Q: What is the target, and how does the starting design sit on it?

Target sequence: MIFSPYARVGRDLPAVLLMLSVFVLPGGARAQTTTPQEWIEIGTRAHGGFGALIPIGIRIGLDALQRLKTSPRGVIVRYRSGETAPCPCVADGIMVATQASPGQGTLKVLDEKAGQGLLLDVEIEDRKTGATLRYRVASRWLPQVVTWNKTLDPLGRYQAVMAADALFEVAGP

Starting binder sequence: GRELLDFDPDDPREMRRAFRQIAREAFGGDERRAERVMRRIINSPRYSPQRAYRATMRYTDDEDVQFDFWYYLYEARKR

Co-folded model of the target and the binder:
Amino acid sequence: MIFSPYARVGRDLPAVLLMLSVFVLPGGARAQTTTPQEWIEIGTRAHGGFGALIPIGIRIGLDALQRLKTSPRGVIVRYRSGETAPCPCVADGIMVATQASPGQGTLKVLDEKAGQGLLLDVEIEDRKTGATLRYRVASRWLPQVVTWNKTLDPLGRYQAVMAADALFEVAGP
Amino acid sequence: GRELLDFDPDDPREMRRAFRQIAREAFGGDERRAERVMRRIINSPRYSPQRAYRATMRYTDDEDVQFDFWYYLYEARKR
């Protein structure tokens, strides 16, 4: 009998292919970047909704972590709300982005109000170095926040906030 | 999904439509009660945007309805 069931034998190197597949497919860590939809889900669960004030807080928090070159849980947040703001709700977006929180004692909404013409005035301090950023959003943004809430769904609100030009002023460290 | 509150606050017909939507969503359609509550909030000697927003929370637990209600009050107060 000259017919071999193994006419094509032995170039099957499953161990080599598995090693290459394992080496080539370490993608789990890269797949964990936070998407807009994930921010919406986290923000909504933490706050109870996703009005445009929430992604404003997320944007500020992420900007602070980048500028301070630090990671979540690495900052202290001291928040002042403006007199025309409906609520200090931007602070919840900052909490979501930075993991600074009332329970850890690393996020506080102060009794002191932001100065005239401000929707908010927030200090974000690196816990290890003491380097402090200060963010201000002008109260003139309130009509725009209202318009975004009236006309956009949560994804639209997130996208509009992330694309907004000159949304905040930042100073420091 | 919930209907977005979209109205021109300078148009009285659209303001009335917005009022009726808020009455449906936050007051079970009781427009007379909604009007009494809204006038009490707007005319408070201690009125502020933040106090008005907190007041909306007594009538609904839906954040979008709370914000729509607050915005209606904010625009109605200016007029």
């Amino acid at each position: 009998m000259i017919f071999s069931p193994y006419a094509r034998v032995g170039r099957d190197l499953p161990a080599v292919l598995l090693m290459l597949s394992v080496f080539v497919l370490p993608g789990g860590a890269r797949a964990q970047t936070t998407t807009p939809q994930e921010w919406i889900e986290i923000g909504t669960r933490a706050h109870g909704g996703f009005g445009a004030l929430i992604p404003i807080g997320i944007r500020i928090g992420l900007d602070a972590l980048q500028r301070l070159k630090t990671s979540p849980r690495g900052v202290i947040v001291r928040y002042r709300s403006g007199e025309t703001a409906p609520c200090p709700c931007v602070a919840d977006g900052i909490m979501v982005a930075t993991q600074a929180s009332p329970g850890q004692g690393t996020l506080k909404v102060l009794d002191e109000k932001a100065g005239q013409g401000l929707l908010l005035d927030v200090e974000i301090e690196d816990r290890k170095t003491g380097a402090t950023l200060r963010y201000r959003v002008a109260s003139r943004w309130l009509p725009q926040v209202v318009t975004w809430n009236k006309t956009l769904d949560p994804l639209g609100r997130y996208q509009a906030v992330m694309a907004a030009d000159a949304l905040f002023e930042v100073a420091g460290p | 999904g919930r209907e977005l509150l979209d109205f021109d606050p300078d148009d009285p017909r659209e303001m009335r439509r917005a009022f009726r939507q808020i009455a449906r969503e936050a007051f079970g359609g009781d427009e007379r009660r909604a009007e009494r509550v809204m006038r009490r909030i707007i005319n408070s000697p201690r009125y502020s945007p933040q106090r008005a927003y907190r007041a909306t929370m007594r009538y609904t637990d839906d954040e979008d309805v709370q914000f729509d209600f607050w915005y209606y009050l904010y625009e109605a107060r200016k007029r």

A: The target is a formylmethanofuran dehydrogenase subunit E domain-containing protein from Alphaproteobacteria. All structures and binding outcomes here are computed predictions, with nothing measured.

The 79-residue minibinder sets P49, Q50 and Y53 of helix 3 against the target's T84–C87 loop. On helix 4, F67, W70 and Y71 cover a largely nonpolar patch including target P86, L142 and V146, while D64 forms a salt bridge with target R157.

Q: What happens with D6Y and F67S together?

A: Predicted binding is much weaker. Loop residue D6 only grazes target K150, whereas F67 rests against target V146 and N149. Losing that ring is a plausible cause, but the new design cannot be placed reliably, and either change could contribute.

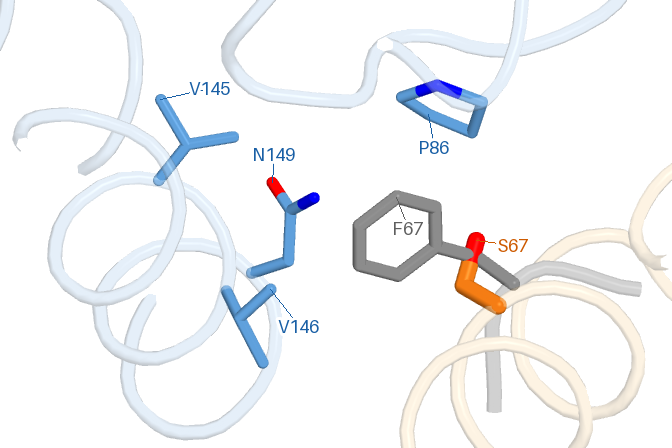
F67S near target P86, V146 and N149, with the old side chain gray, the new one orange and target residues blue. The close-ups each come from a single predicted structure, whose polar contacts are dashed; the text counts only contacts that most of the models share.

Q: And P49V, in helix 3?

A: It scores about level with the start and is not kept. Valine preserves proline's contact with target T84 and reaches target P86, while binder Q50 swaps hydrogen-bond partners, with no net benefit.

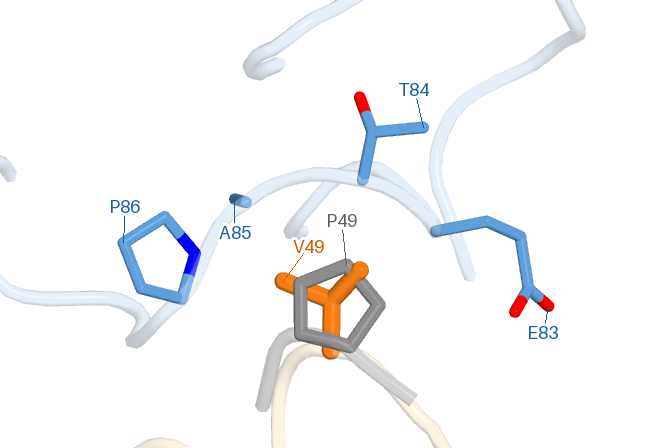
P49V beside target T84 and P86.

Q: What about Q50A with Y53V?

A: The pair is expected to hurt badly. Originally both residues lie against target P86, with Q50 hydrogen-bonding to target K113 and Y53 touching target C87. The shorter side chains yield no dependable pose, perhaps because they cover too little of this loop.

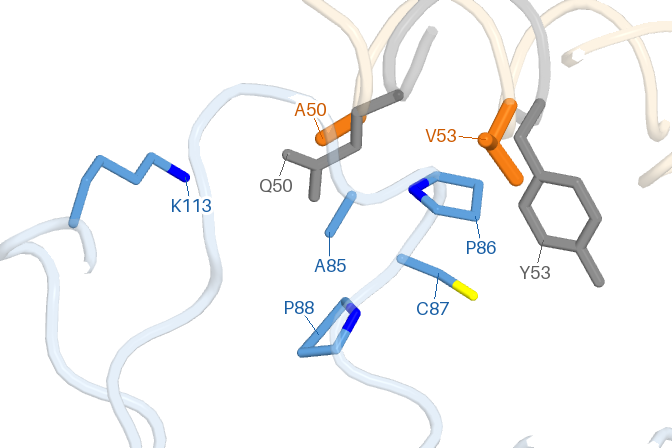
Q50A and Y53V with target P86, C87 and K113.

Q: How does F67Y fare?

A: It scores below the start. The ring still meets target V146 but exchanges target N149 for L53. The added hydroxyl may be poorly suited to these mostly nonpolar surroundings.

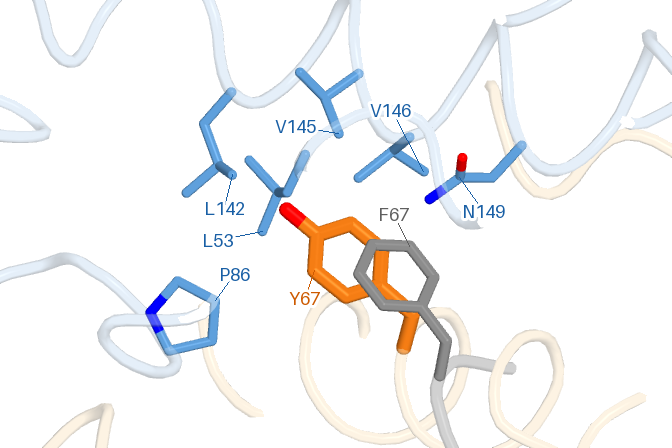
F67Y among target L53, V146 and N149.

Q: What does Q50L do?

A: Predicted binding is essentially unchanged, so the start remains the best design so far. Leucine touches target C87, replacing glutamine's contact with target P86 and hydrogen bond to target K113. That bond appears dispensable.

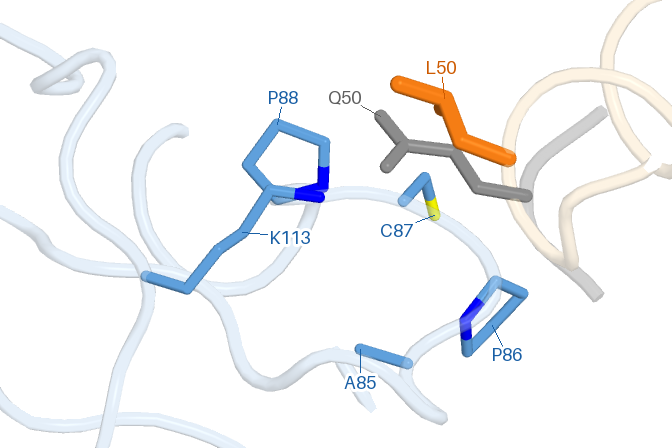
Q50L near target P86, C87 and K113.

Q: And E63D with D68F, both in helix 4?

A: Predicted binding is stronger, making this the best design so far. The shorter D63 stays against target G49 but gives up hydrogen bonds to target H47 and the F50 backbone. Where D68 has no lasting partner, F68 lies against target K150, and binder F67 gains target V145. A ring may suit lysine's long hydrocarbon stem, though neither change can be credited alone.

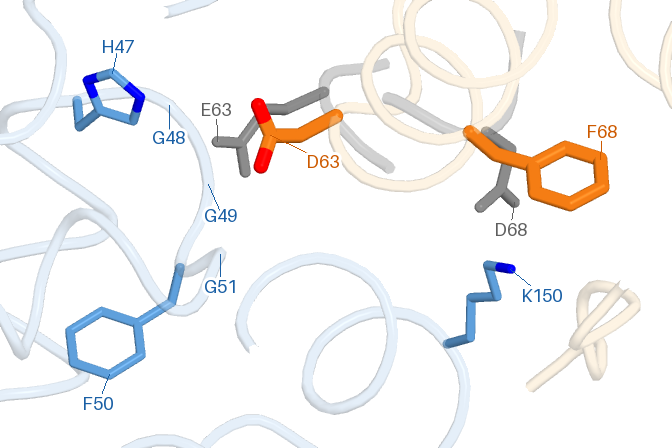
E63D and D68F with target H47, G49, F50 and K150.

Q: With those carried forward, what about Q50F?

A: That design is far less likely to bind, by the model. Glutamine's hydrogen bonds, here to target S81 and K113, give way to packing against target C87 and P88. Since leucine is tolerated in the starting design, the ring's bulk or shape seems a likelier problem than lost polarity.

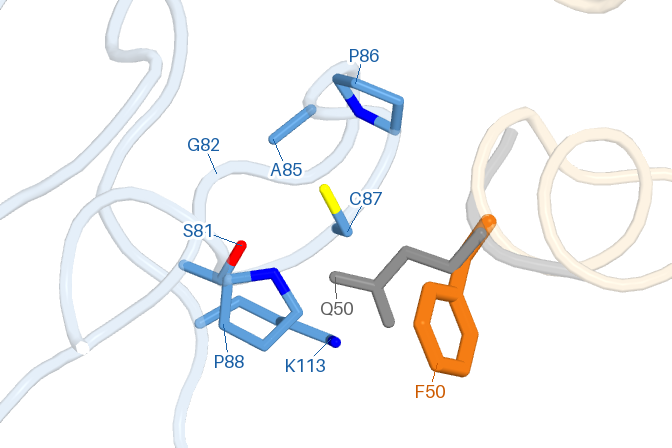
Q50F near target S81, C87, P88 and K113.

Q: What comes of E14D?

A: The prediction hardly moves, and E14 stays. Neither acidic side chain makes sustained contact with the target from this helix 1 position.

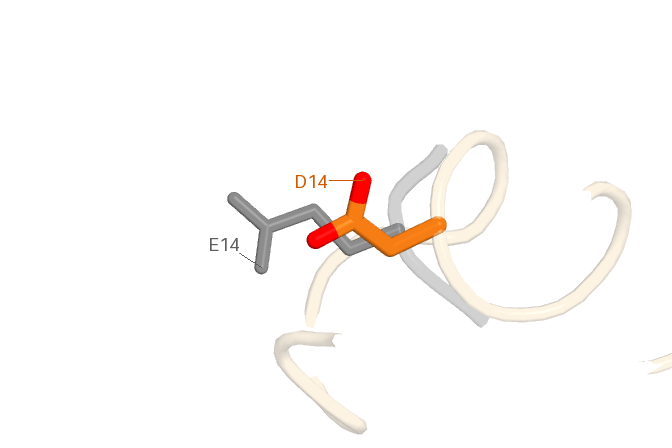
E14D, with no target residue close enough to show.

Q: How about W70Q with Y71W?

A: Together they are predicted to diminish binding sharply. Beforehand, W70 covers target P86 and L142, and Y71 meets target V146; afterwards the binder's placement is uncertain. Glutamine may cover that greasy surface poorly, or the larger ring at 71 may not fit.

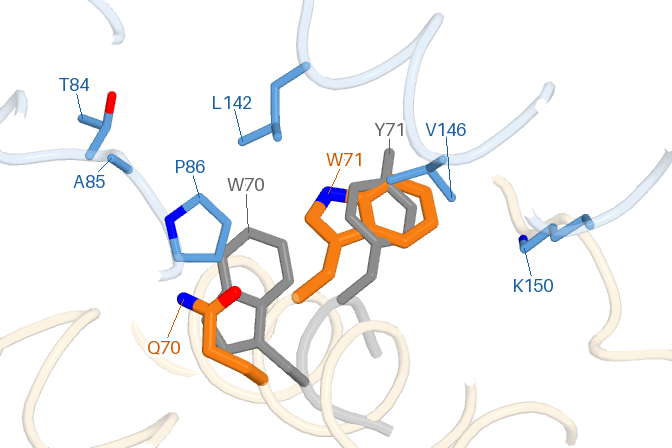
W70Q and Y71W with target P86, L142 and V146.

Q: And P49S?

A: It roughly ties with the best design so far and is not adopted. Serine still touches target T84 and adds hydrogen bonds to the backbone of target T84 and A85. These may merely offset the loss of proline's rigidity.

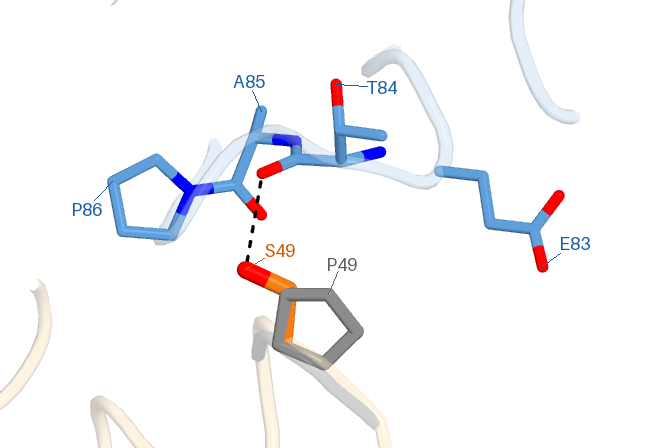
P49S beside target T84 and A85.

Q: What does A18G do, in helix 1?

A: It is predicted to boost binding and is carried forward. Neither residue has a steady target contact, so the effect is presumably indirect. Target K150 loses its packing and salt bridge with binder D6, but gains packing from binder F7 and a hydrogen bond from binder Q21. Binder Q50 also switches a hydrogen bond from target K113 to the target's E83 backbone.

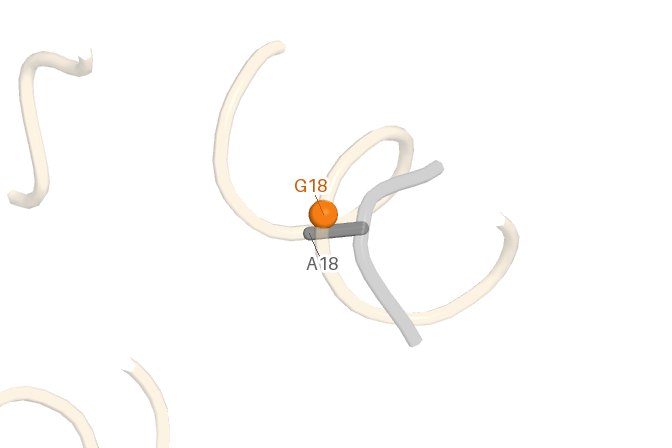
A18G, with no target residue near enough to draw.

Q: On that design, how does P49N fare?

A: It is expected to hurt. Asparagine keeps the contact with target T84 and hydrogen-bonds to the target backbone at E83 and T84. However, binder Q50 loses its own bond to E83, and binder F7 and Q21 release target K150, which may outweigh the local gain.

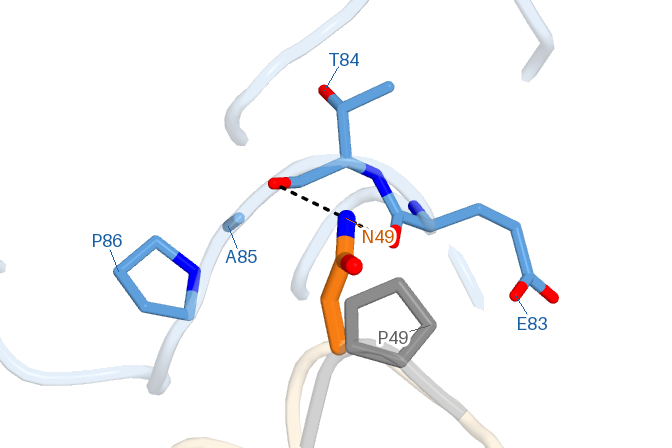
P49N beside target E83 and T84.

Q: What about L5F combined with F67Y?

A: This scores far below the best design so far. Loop position 5 only brushes the target with either side chain. Y67 retains target L53 and P86 but loses V145 and V146, and binder F7 leaves target K150. Tyrosine's earlier result makes it a suspect, though L5F may add to the damage.

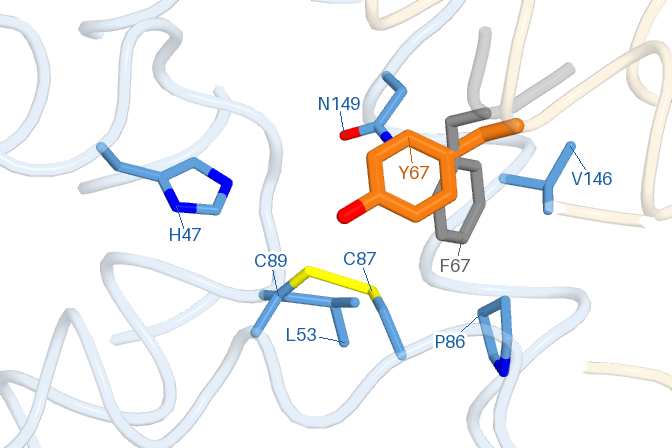
F67Y near target L53, P86 and V146.

Q: And P49L?

A: Predicted binding is far weaker. Leucine still meets target T84, but the binder shifts. Its F67 gains target N149, while Q21 loses its hydrogen bond to target K150 and Q50 loses those to the target's E83 and A85 backbone. Leucine may fit awkwardly against this loop.

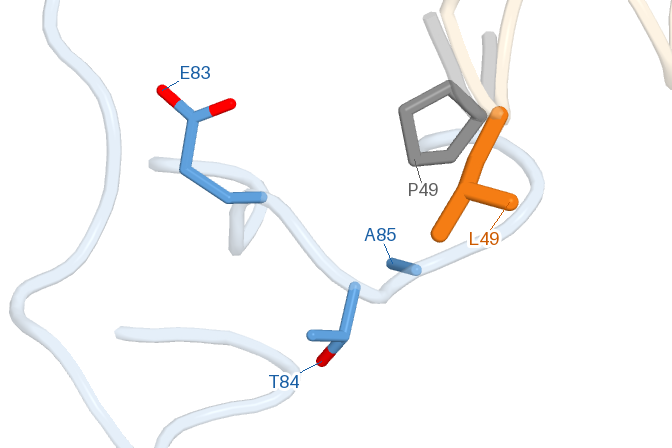
P49L beside target E83, T84 and A85.

Q: What happens with F67Q?

A: By the model, binding becomes much less likely. Phenylalanine nestles among target L53, P86, V145 and V146, whereas glutamine merely skims target N149. Binder F7 and Q21 also lose target K150, which pairs with binder D6 again. The site seems to need a nonpolar ring.

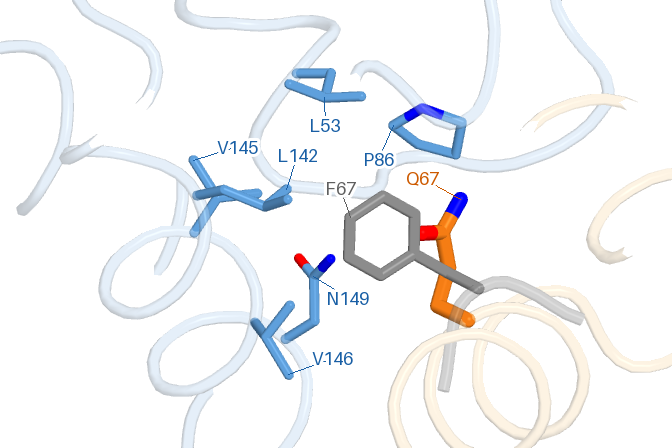
F67Q among target L53, P86, V145, V146 and N149.

Q: How does P49A compare?

A: It scores below the best design so far. Alanine keeps the contact with target T84, and binder D6 regains target K150, but the same Q21 and Q50 hydrogen bonds disappear as with leucine. Size alone cannot explain position 49, since serine and valine are tolerated in earlier designs.

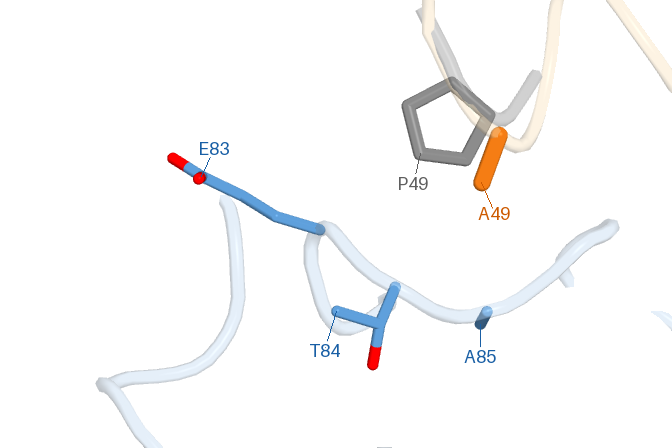
P49A next to target E83, T84 and A85.

Q: And L4R, in the binder's opening loop?

A: This change is expected to help, and it is kept. Leucine grazes target Q144 and T147, and arginine only T147. Elsewhere, binder Y53 gains target C89, but the contacts do not clearly explain the improvement.

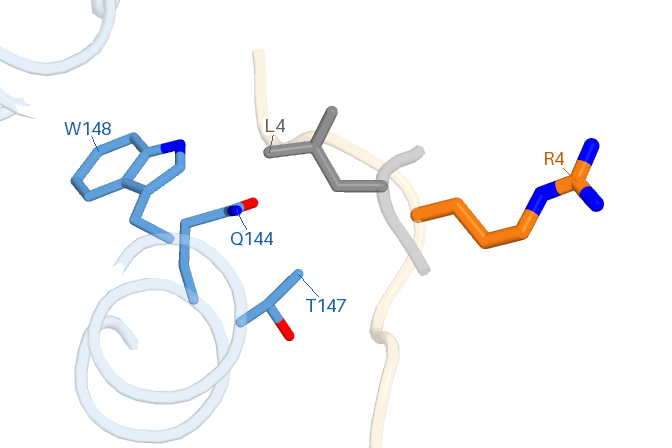
L4R near target Q144, T147 and W148.

Q: Which design is best overall?

A: The one carrying L4R, A18G, E63D and D68F, whose predicted binding is far stronger than the start's, with a confidently modelled interface.

Its sequence: GRERLDFDPDDPREMRRGFRQIAREAFGGDERRAERVMRRIINSPRYSPQRAYRATMRYTDDDDVQFFFWYYLYEARKR

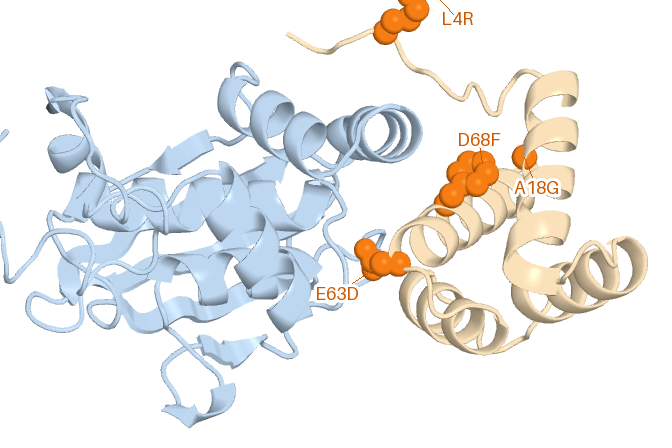
The final complex, with the target pale blue, the binder pale orange and side chains that differ from the start as orange spheres.

Q: So what does this target want from a binder?

A: The predictions favor aromatic cover for its nonpolar patch. The clearest case is binder F67, among target L53, P86, V145 and V146. Binder W70 and Y71 extend that cover to target L142, and Y53 lies along target P86, C87 and C89, though the evidence for these three comes from paired changes.

Around that core, the favored design meets target K150 with the rings of F7 and F68 and the amide of Q21. It keeps acidic D64 opposite target R157, P49 against target T84, and Q50 hydrogen-bonded to the target loop's backbone. Binder G18 and R4 are favored too, apparently indirectly.

The predictions argue against polar groups at binder position 67, even tyrosine's hydroxyl, against phenylalanine at 50, and against leucine, asparagine or alanine at 49. Extra hydrogen bonds at one position need not improve predicted binding, especially when contacts elsewhere are lost.